User: The target is a transcriptional repressor from Mesorhizobium sp., and the binder is a 94-residue minibinder.

Target: MPRRNQQLVLGALARSERPMGAYELLELLRQEGLRSPLQIYRALDRLIEEGLVHRIESLSAFALCVHSECTHGRAAFAICANCGRASEVHDPALERVLRRIARRQGFRTKSATVELSGLCEACAHA

Starting design: SSKLSKAGKKAAEDKAFKEGQGFFNESLASKDVASKEAVEKLQKALQIFVNLKLYRAAAISMKISIMQAKKQKASKKALRKFKKEHKRLVKLAN

Predicted starting complex, target first:
């Protein structure tokens, strides 16, 4: 269950339509008493471990992870190159392919991130 | 049906969101996050987020509600019902 700092970070991400970086979160939450990047990163690490948040590697940012399958850092996102909006993508076929690839290599996967870069519907129609 | 200006509608939605966020934070700040009071506060937040069509916030609230129910050792039938609702909210969030 989330503690206070985790709750504050989660709330900030829940309000946002796009992923947020750690320093962006720190700036937003400074008046709530979070004063150091370490507090933000510790909260994020716990939220990622609990499957509530995922790191978006291409943006160096963090997003809510609403699917129940977002555990152990396994997630897929479609990221709009124009507005930065990230949509969580879930497809069991993707999971099966990644698992098959790892098995063929004898590779023990700890985490996997799939990021699609493109345009969201709103930006594609602009 | 009454018609609000675009600025007035946004202001009302922002106020409602802050209320939902307040219930969310109060629930998770409880000494026992699975207590009856904490569960009721989270359900209020969930209802507000659904009413605002903030389905990402609603889905996260439901995900936490399942964690509360598991801690309370809810029946498999009750958990299945919660997980069905969570799946519905996730679909709406996409």
């Amino acid at each position: 269950m989330p503690r206070r700092n985790q709750q504050l970070v989660l709330g900030a991400l829940a309000r946002s339509e796009r992923p947020m970086g750690a320093y962006e979160l720190l700036e937003l939450l400074r008046q709530e008493g979070l004063r150091s990047p370490l507090q933000i990163y510790r909260a994020l690490d716990r939220l990622i471990e609990e499957g509530l948040v995922h790191r978006i590697e291409s943006l160096s940012a963090f997003a809510l992870c609403v699917h129940s399958e977002c555990t152990h850092g396994r997630a897929a996102f479609a990221i709009c190159a124009n507005c930065g909006r990230a949509s969580e993508v879930h497809d069991p076929a993707l999971e099966r392919v990644l698992r098959r690839i790892a098995r063929r290599q004898g590779f023990r996967t700890k985490s996997a991130t799939v990021e699609l870069s493109g345009l969201c519907e709103a930006c594609a129609h602009a | 049906s009454s018609k609000l200006s675009k600025a007035g509608k946004k202001a009302a939605e922002d106020k409602a969101f802050k209320e939902g966020q307040g219930f969310f934070n109060e629930s998770l700040a409880s000494k026992d996050v699975a207590s009856k009071e904490a569960v009721e506060k989270l359900q209020k937040a969930l209802q507000i987020f659904v009413n605002l069509k903030l389905y990402r916030a609603a889905a996260i609230s439901m995900k936490i509600s399942i964690m509360q129910a598991k801690k309370q050792k809810a029946s498999k039938k009750a958990l299945r019902k919660f997980k069905k609702e969570h799946k519905r909210l996730v679909k709406l969030a996409n």

How does this design sit?

Model: The structures and outcomes here are all computed, so real binding may differ. The binder's third helix is central: Ala59 rests on target Val66, and Ile60 on target Leu10, Leu64 and Val66. Binder Lys63 lies against target Leu52 and hydrogen-bonds to the backbone of target Gly51, Cys65 and His67.

From the binder's first helix, Asp14 forms a salt bridge with target Arg15, while Phe17, Phe24 and Leu28 meet target Arg15, Leu10 and Gln7 respectively. From its fourth, His86 and Val90 cover the target loop from Val66 to Ser68.

User: The first round gives the binder alanine in place of Ser30, lysine in place of Gln43 and glutamine in place of Asn94. Only Asn94 reaches the target, grazing its Glu88. Characterise the outcome.

Model: Predicted binding is essentially unchanged, so the starting design stays. Gln94 brushes target His67 and Glu88, and the others make no lasting contact. These positions seem peripheral.

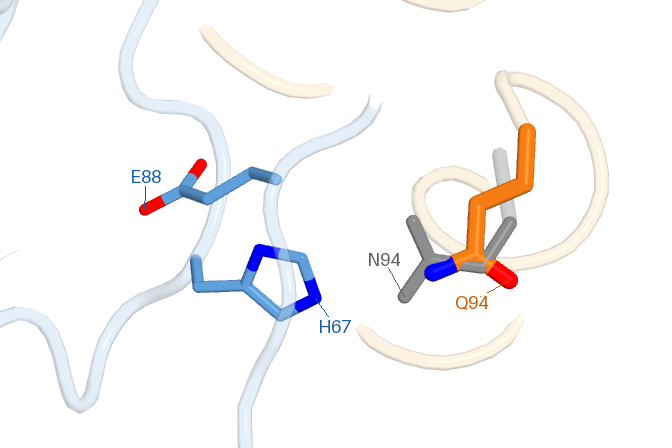
Glutamine (orange) in place of binder Asn94 (gray), with target His67 and Glu88 in blue. Throughout, dashed lines are the polar contacts of just the one model drawn; only those that persist from model to model count as bonds in the text.

User: What verdict would you give tryptophan in place of Ile60, valine in place of Met67 and lysine in place of His86? Ile60 sits on the target's hydrophobic patch, Met67 has no regular partner, and His86 bonds to target Val66's backbone.

Model: Neutral; predicted binding is flat, and the edits are dropped. The binder shifts, and Trp60 trades target Val66 for Leu52 and a backbone hydrogen bond to Cys65. Lys86 keeps the old bond but leaves target His67 and Ser68. Gains and losses may cancel.

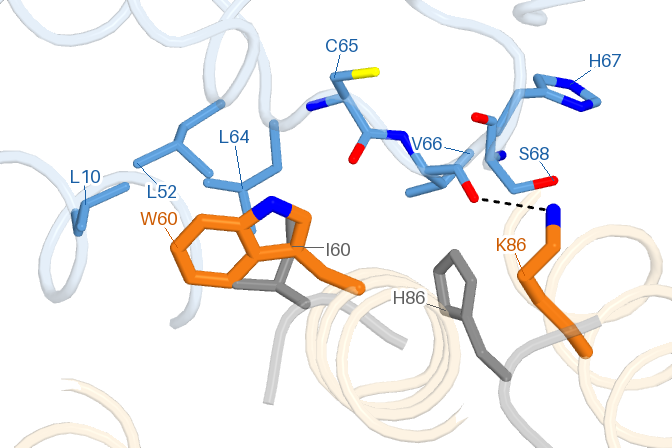
Tryptophan in place of Ile60 and lysine in place of His86, with target Leu10, Leu52 and Leu64 through Ser68.

User: Do glutamine in place of Val33 and phenylalanine in place of Lys63 make the association less stable? Val33 makes no lasting contact, while Lys63 bonds to the target backbone.

Model: Yes, the modelled association is less stable, and neither edit is kept. No reliable binding position emerges. Phenylalanine cannot donate lysine's hydrogen bonds to backbone carbonyls, a likely cause, though the edits come together.

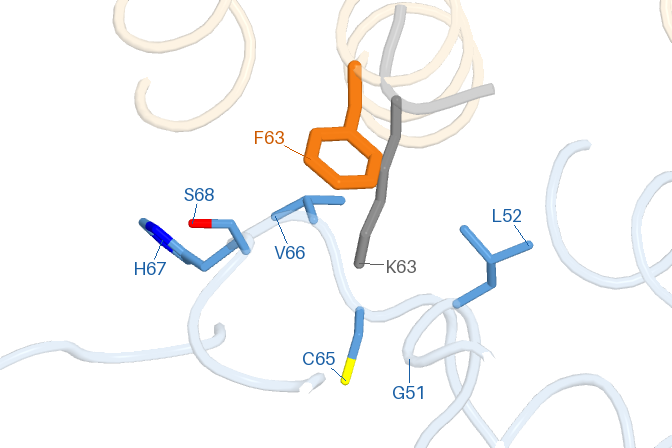
Phenylalanine in place of Lys63, with target Gly51, Leu52 and Cys65 through Ser68.

User: With glycine in place of Lys3, a loop residue off the interface, is the binder stronger or weaker?

Model: Neither; it is predicted to be comparable, so Lys3 stays. Glycine does not engage the target either.

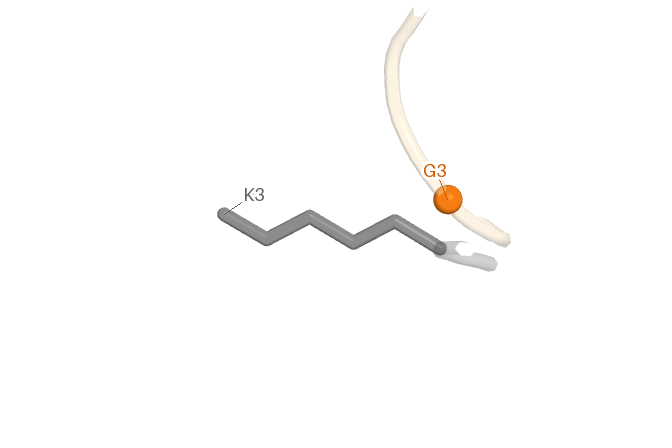
Glycine in place of Lys3, with the old binder laid onto the new pose and no target residue near enough to draw.

User: Could alanine in place of Leu28 and lysine in place of Ala59 cost some grip? The old residues touch target Gln7 and Val66 respectively.

Model: Yes, the predicted grip loosens sharply, and both edits are discarded. The binder cannot be placed with confidence. A long, charged lysine may fit badly against target Val66, but shortening Leu28 could also contribute.

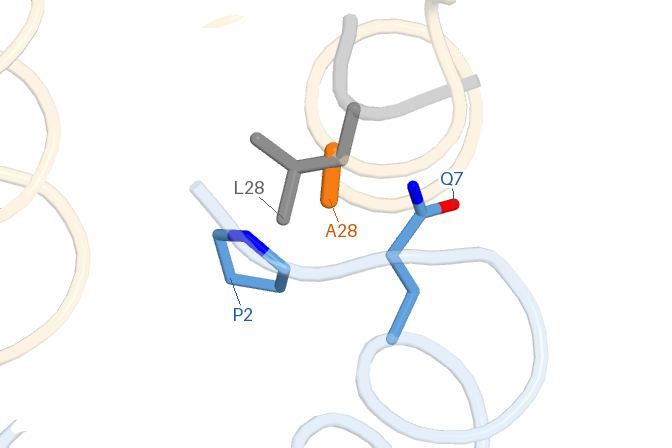
Alanine in place of Leu28, laid onto the earlier design's pose, with target Pro2 and Gln7.

User: Characterise tryptophan in place of Asn25, which grazes target Gln7, with phenylalanine in place of Val33, outside the interface.

Model: Computed binding hardly changes, and the starting design stays. Trp25 still only skims target Gln7 and Phe33 finds no partner, so the extra bulk apparently goes unused.

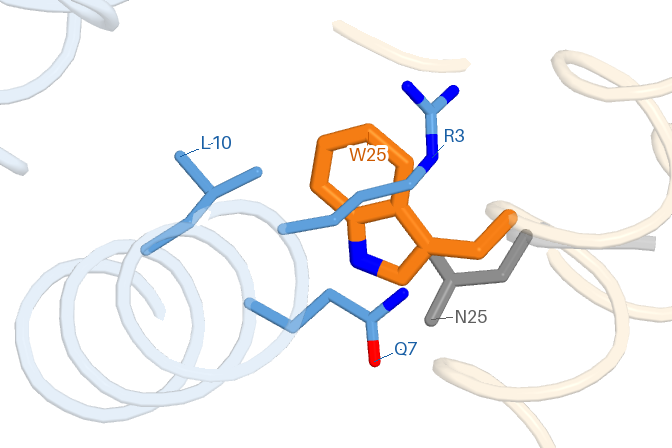
Tryptophan in place of Asn25, with target Arg3, Gln7 and Leu10 and the old binder laid onto the new pose.

User: What is your verdict on lysine in place of Arg56 and serine in place of His86? Arg56, on the third helix, brushes target Leu64 and Val66; His86 holds the target loop at Val66 to Ser68.

Model: Favourable; predicted binding goes up, making this the best design so far. Lys56 hydrogen-bonds to target Glu17's backbone, while Ser86 only grazes the loop. Binder Ile60, Lys63 and Asn94 gain packing against target Leu52, Val66 and Ser87 respectively. These gains may outweigh histidine's lost bond, though neither edit can be credited alone.

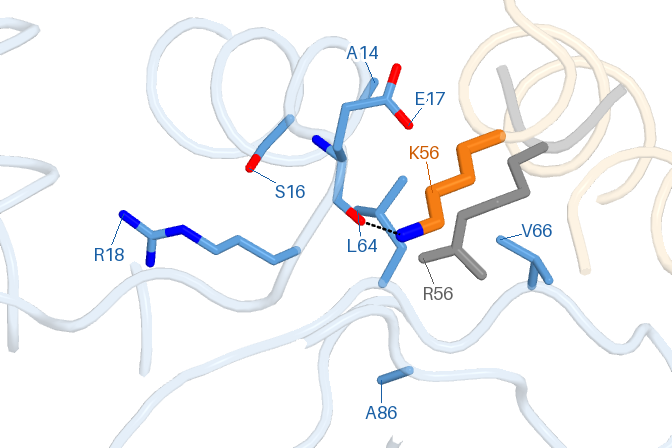
Lysine in place of Arg56, with target residues including Glu17, Leu64 and Val66.

User: In that design, binder Asn25 lies against target Gln7, and Leu28 against target Pro2. Do threonine in place of Asn25 and methionine in place of Leu28 destabilise the association?

Model: No, expected stability is about the same, and neither is kept. Thr25 hydrogen-bonds to target Gln7 and Met28 meets target Met1, but binder Asn94 leaves target Ser87, perhaps an even trade.

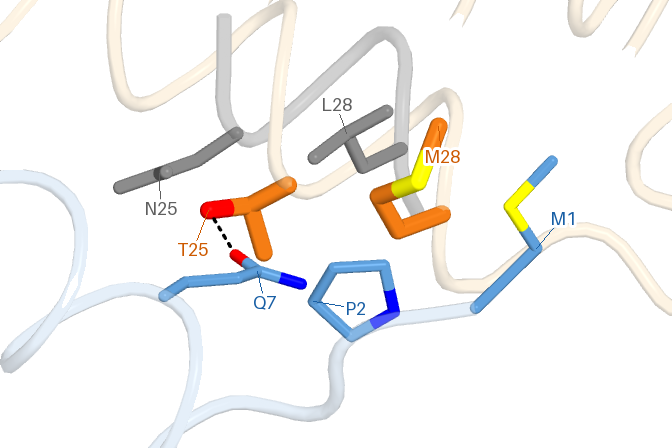
Methionine in place of Leu28 and threonine in place of Asn25, with target Met1, Pro2 and Gln7.

User: Would leucine in place of Glu13 and leucine in place of Lys63 give a stronger or weaker binder? Glu13 skims target Arg15; Lys63 bonds to target Gly51, Cys65 and His67.

Model: Much weaker in the prediction, with no dependable pose, so both are dropped. Like phenylalanine, leucine offers a greasy surface without a hydrogen-bonding tip. That points to losing Lys63, without isolating it.

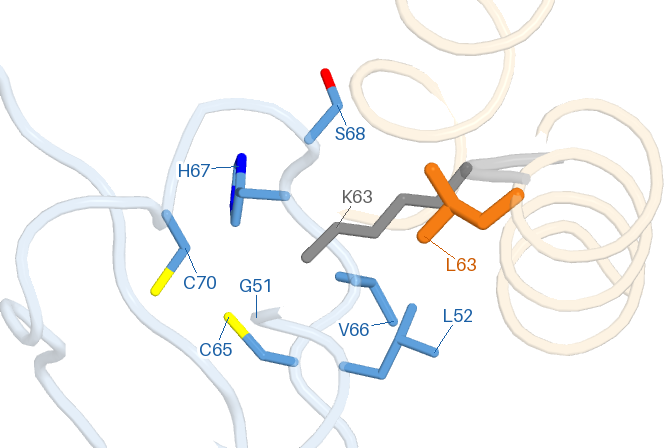
Leucine in place of Lys63, with target residues including Gly51, Leu52, Cys65 and His67.

User: Could glutamine in place of Met62, a third-helix residue with no lasting target contact, cost some grip?

Model: No, the modelled grip tightens, and this becomes the best design so far. Gln62 also stays off the target. Binder Ile64 gains contact with target Leu52, while binder Asn94 loses its packing on target Ser87. The effect may be indirect; the contacts do not clearly explain it.

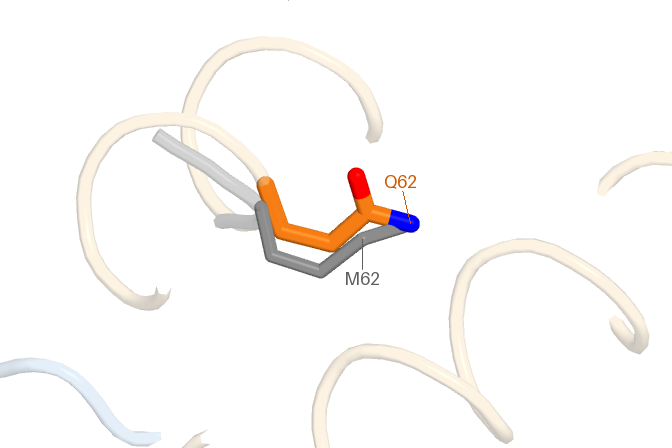
Glutamine in place of Met62, with no target residue close enough to show.

User: Characterise glutamate in place of Lys83 and glutamine in place of Asn94. The old residues lightly touch target Glu69 and Ser87 respectively.

Model: Predicted binding is much as before, so neither carries forward. Glu83 hydrogen-bonds to target Ser68, and Gln94 to target Glu88's backbone. Such bonds at the rim may do little more than replace bonds to water.

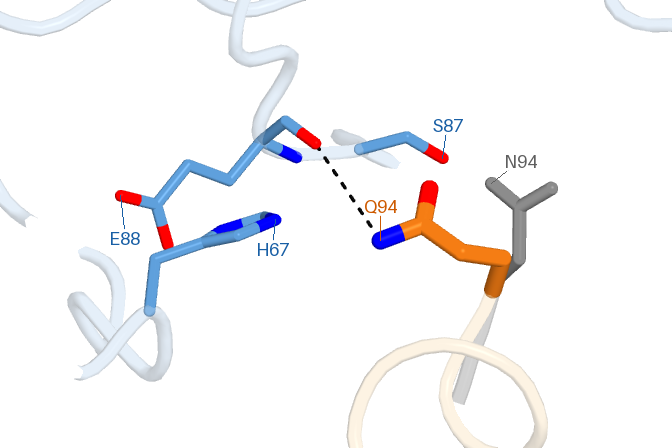
Glutamine in place of Asn94, with target His67, Ser87 and Glu88.

User: What verdict goes to proline in place of Tyr55 and valine in place of Ala93? They sit on the third and fourth helices, neither in steady touch with the target.

Model: Favourable; computed binding rises, and both join the best design so far. Neither new residue engages the target, but binder Lys18 gains a salt bridge with target Glu32, and binder Leu54 meets target Arg15. Binder Phe24, Asn25 and Leu28 lose their packing on target Leu10, Gln7 and Pro2. Proline often suits the start of a helix and might adjust the fit, though valine's part cannot be separated.

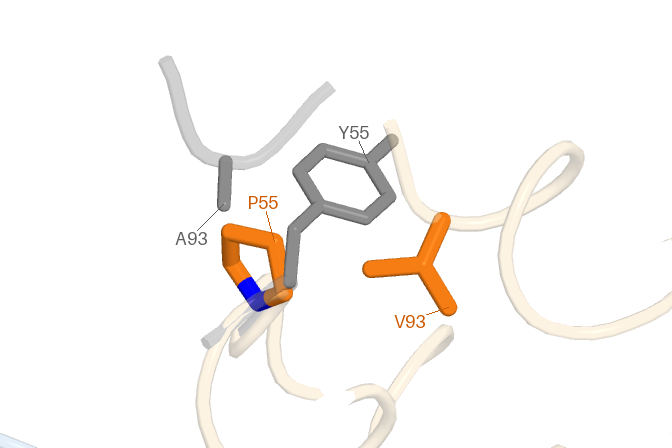
Proline in place of Tyr55 and valine in place of Ala93, with no target residue within drawing range.

User: Binder Glu13 now grazes target Arg15, Leu28 rests on target Met1, and Lys56 on target Ala14. Do lysine in place of Glu13, phenylalanine in place of Leu28 and asparagine in place of Lys56 make the association less stable?

Model: Yes, far less stable as modelled, and all are rejected. Without a trustworthy pose, the cause is uncertain. Lys13 might repel target Arg15, Phe28 might crowd its neighbours, or Asn56 might lack the reach.

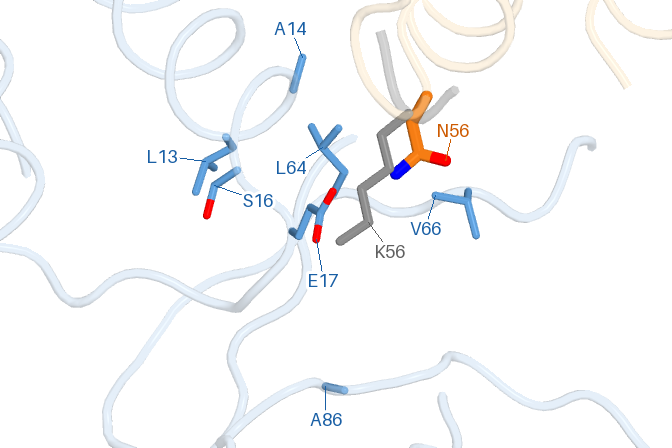
Asparagine in place of Lys56, with target residues including Ala14, Ser16 and Glu17.

User: Is the binder stronger or weaker with asparagine in place of Gln21 and threonine in place of Lys63? Gln21 brushes target Gln7 and Gly11, and Lys63 still bonds to the target backbone.

Model: It is predicted to be far weaker, so the best design so far stands. No convincing arrangement appears. Threonine is polar but short and uncharged, suggesting that position 63 needs reach or charge too, although Asn21 may share the blame.

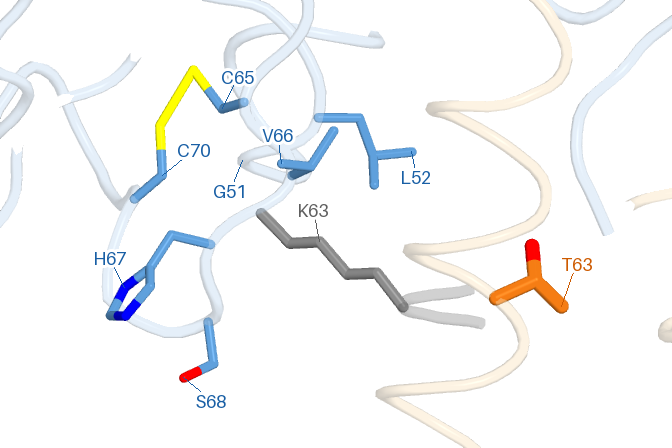
Threonine in place of Lys63, laid onto the earlier design's pose, with target residues including Gly51, Cys65 and His67.

User: Could isoleucine in place of Phe17 and valine in place of Ala57 cost some grip? Phe17 covers target Gly11 and Arg15, and Ala57 just reaches target Ala14.

Model: Yes, the expected grip loosens greatly, and neither is kept. The binder's placement becomes uncertain. A flat ring may suit the surface over glycine and arginine better than a branched chain, or valine may crowd target Ala14.

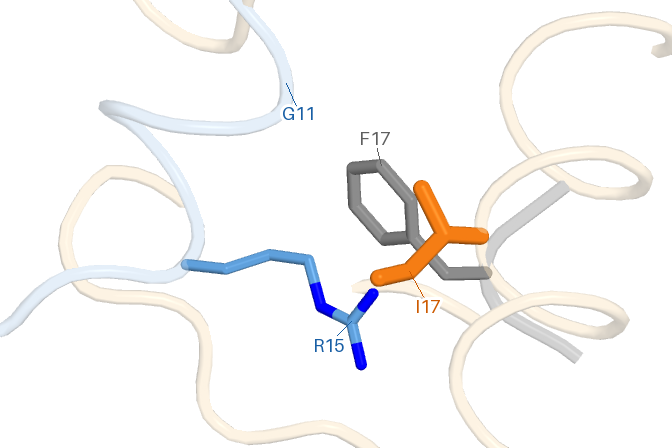
Isoleucine in place of Phe17, laid onto the earlier design's pose, with target Gly11 and Arg15.

User: Characterise a round with lysine in place of Glu19, isoleucine in place of Val50 and glycine in place of Lys73. These lie on the first helix, the second helix and a loop, all without lasting target contact.

Model: Predicted binding improves, and all are kept. The new residues also stay off the target, but binder Lys56 gains a hydrogen bond to target Ser16's backbone, and binder Val90 settles against target Val66. The contacts do not reveal which edit is responsible, or how.

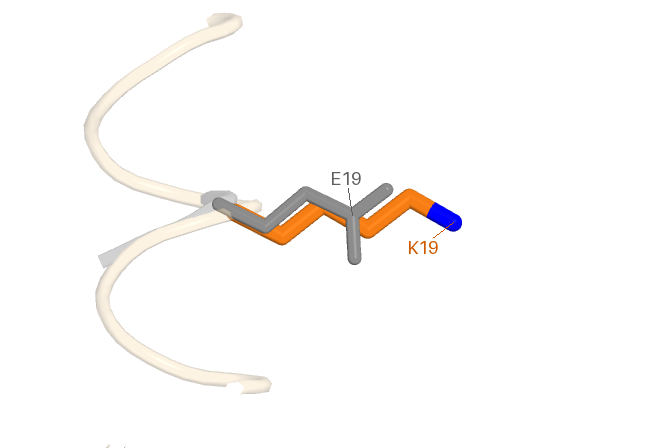
Lysine in place of Glu19, with no target residue near enough to appear.

User: Which design is best overall?

Model: The one from that round: SSKLSKAGKKAAEDKAFKKGQGFFNESLASKDVASKEAVEKLQKALQIFINLKLPKAAAISQKISIMQAKKQGASKKALRKFKKESKRLVKLVN

It carries Lys19, Ile50, Pro55, Lys56, Gln62, Gly73, Ser86 and Val93. It is predicted to bind far better than the starting design, with a confidently modelled interface.

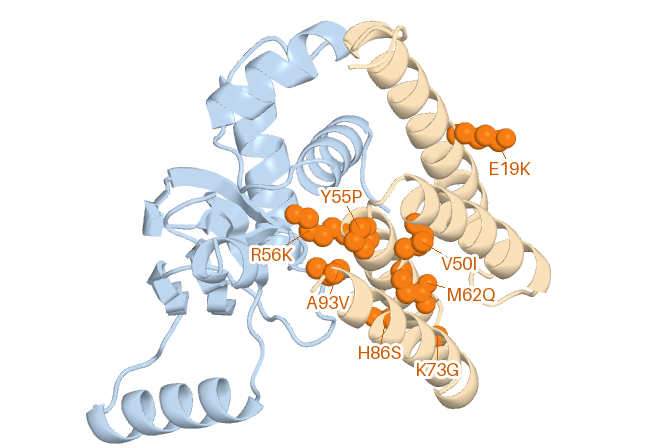
The whole final complex, with the target pale blue, the binder pale orange and side chains that differ from the start as orange spheres.

User: What does this target want from a binder?

Model: The predictions favour a long, positive hydrogen-bond donor at binder position 63, where lysine reaches the backbone of target Gly51, Cys65 and His67. Around it they favour nonpolar side chains: the binder's small Ala59 and larger Ile60, Ile64, Met67 and Val90 together cover target Leu52, Leu64 and Val66.

At target Arg15, they favour an acid and a flat ring, supplied by binder Asp14 and Phe17 with Leu54 alongside, although binder Lys10 leaves a like charge nearby. Binder Lys56 and Asn25 add hydrogen bonds to target Ser16 and Gln7, and binder Leu28 meets target Met1.

The predictions disfavour designs that replace binder Lys63, Phe17 or Glu13, enlarge Ala57 or Ala59, or greatly reshape Leu28, though each such edit comes with others. Extra hydrogen bonds at the rim bring little predicted benefit, whereas several gains come from edits off the interface, so those positions are worth varying while the central contacts stay intact.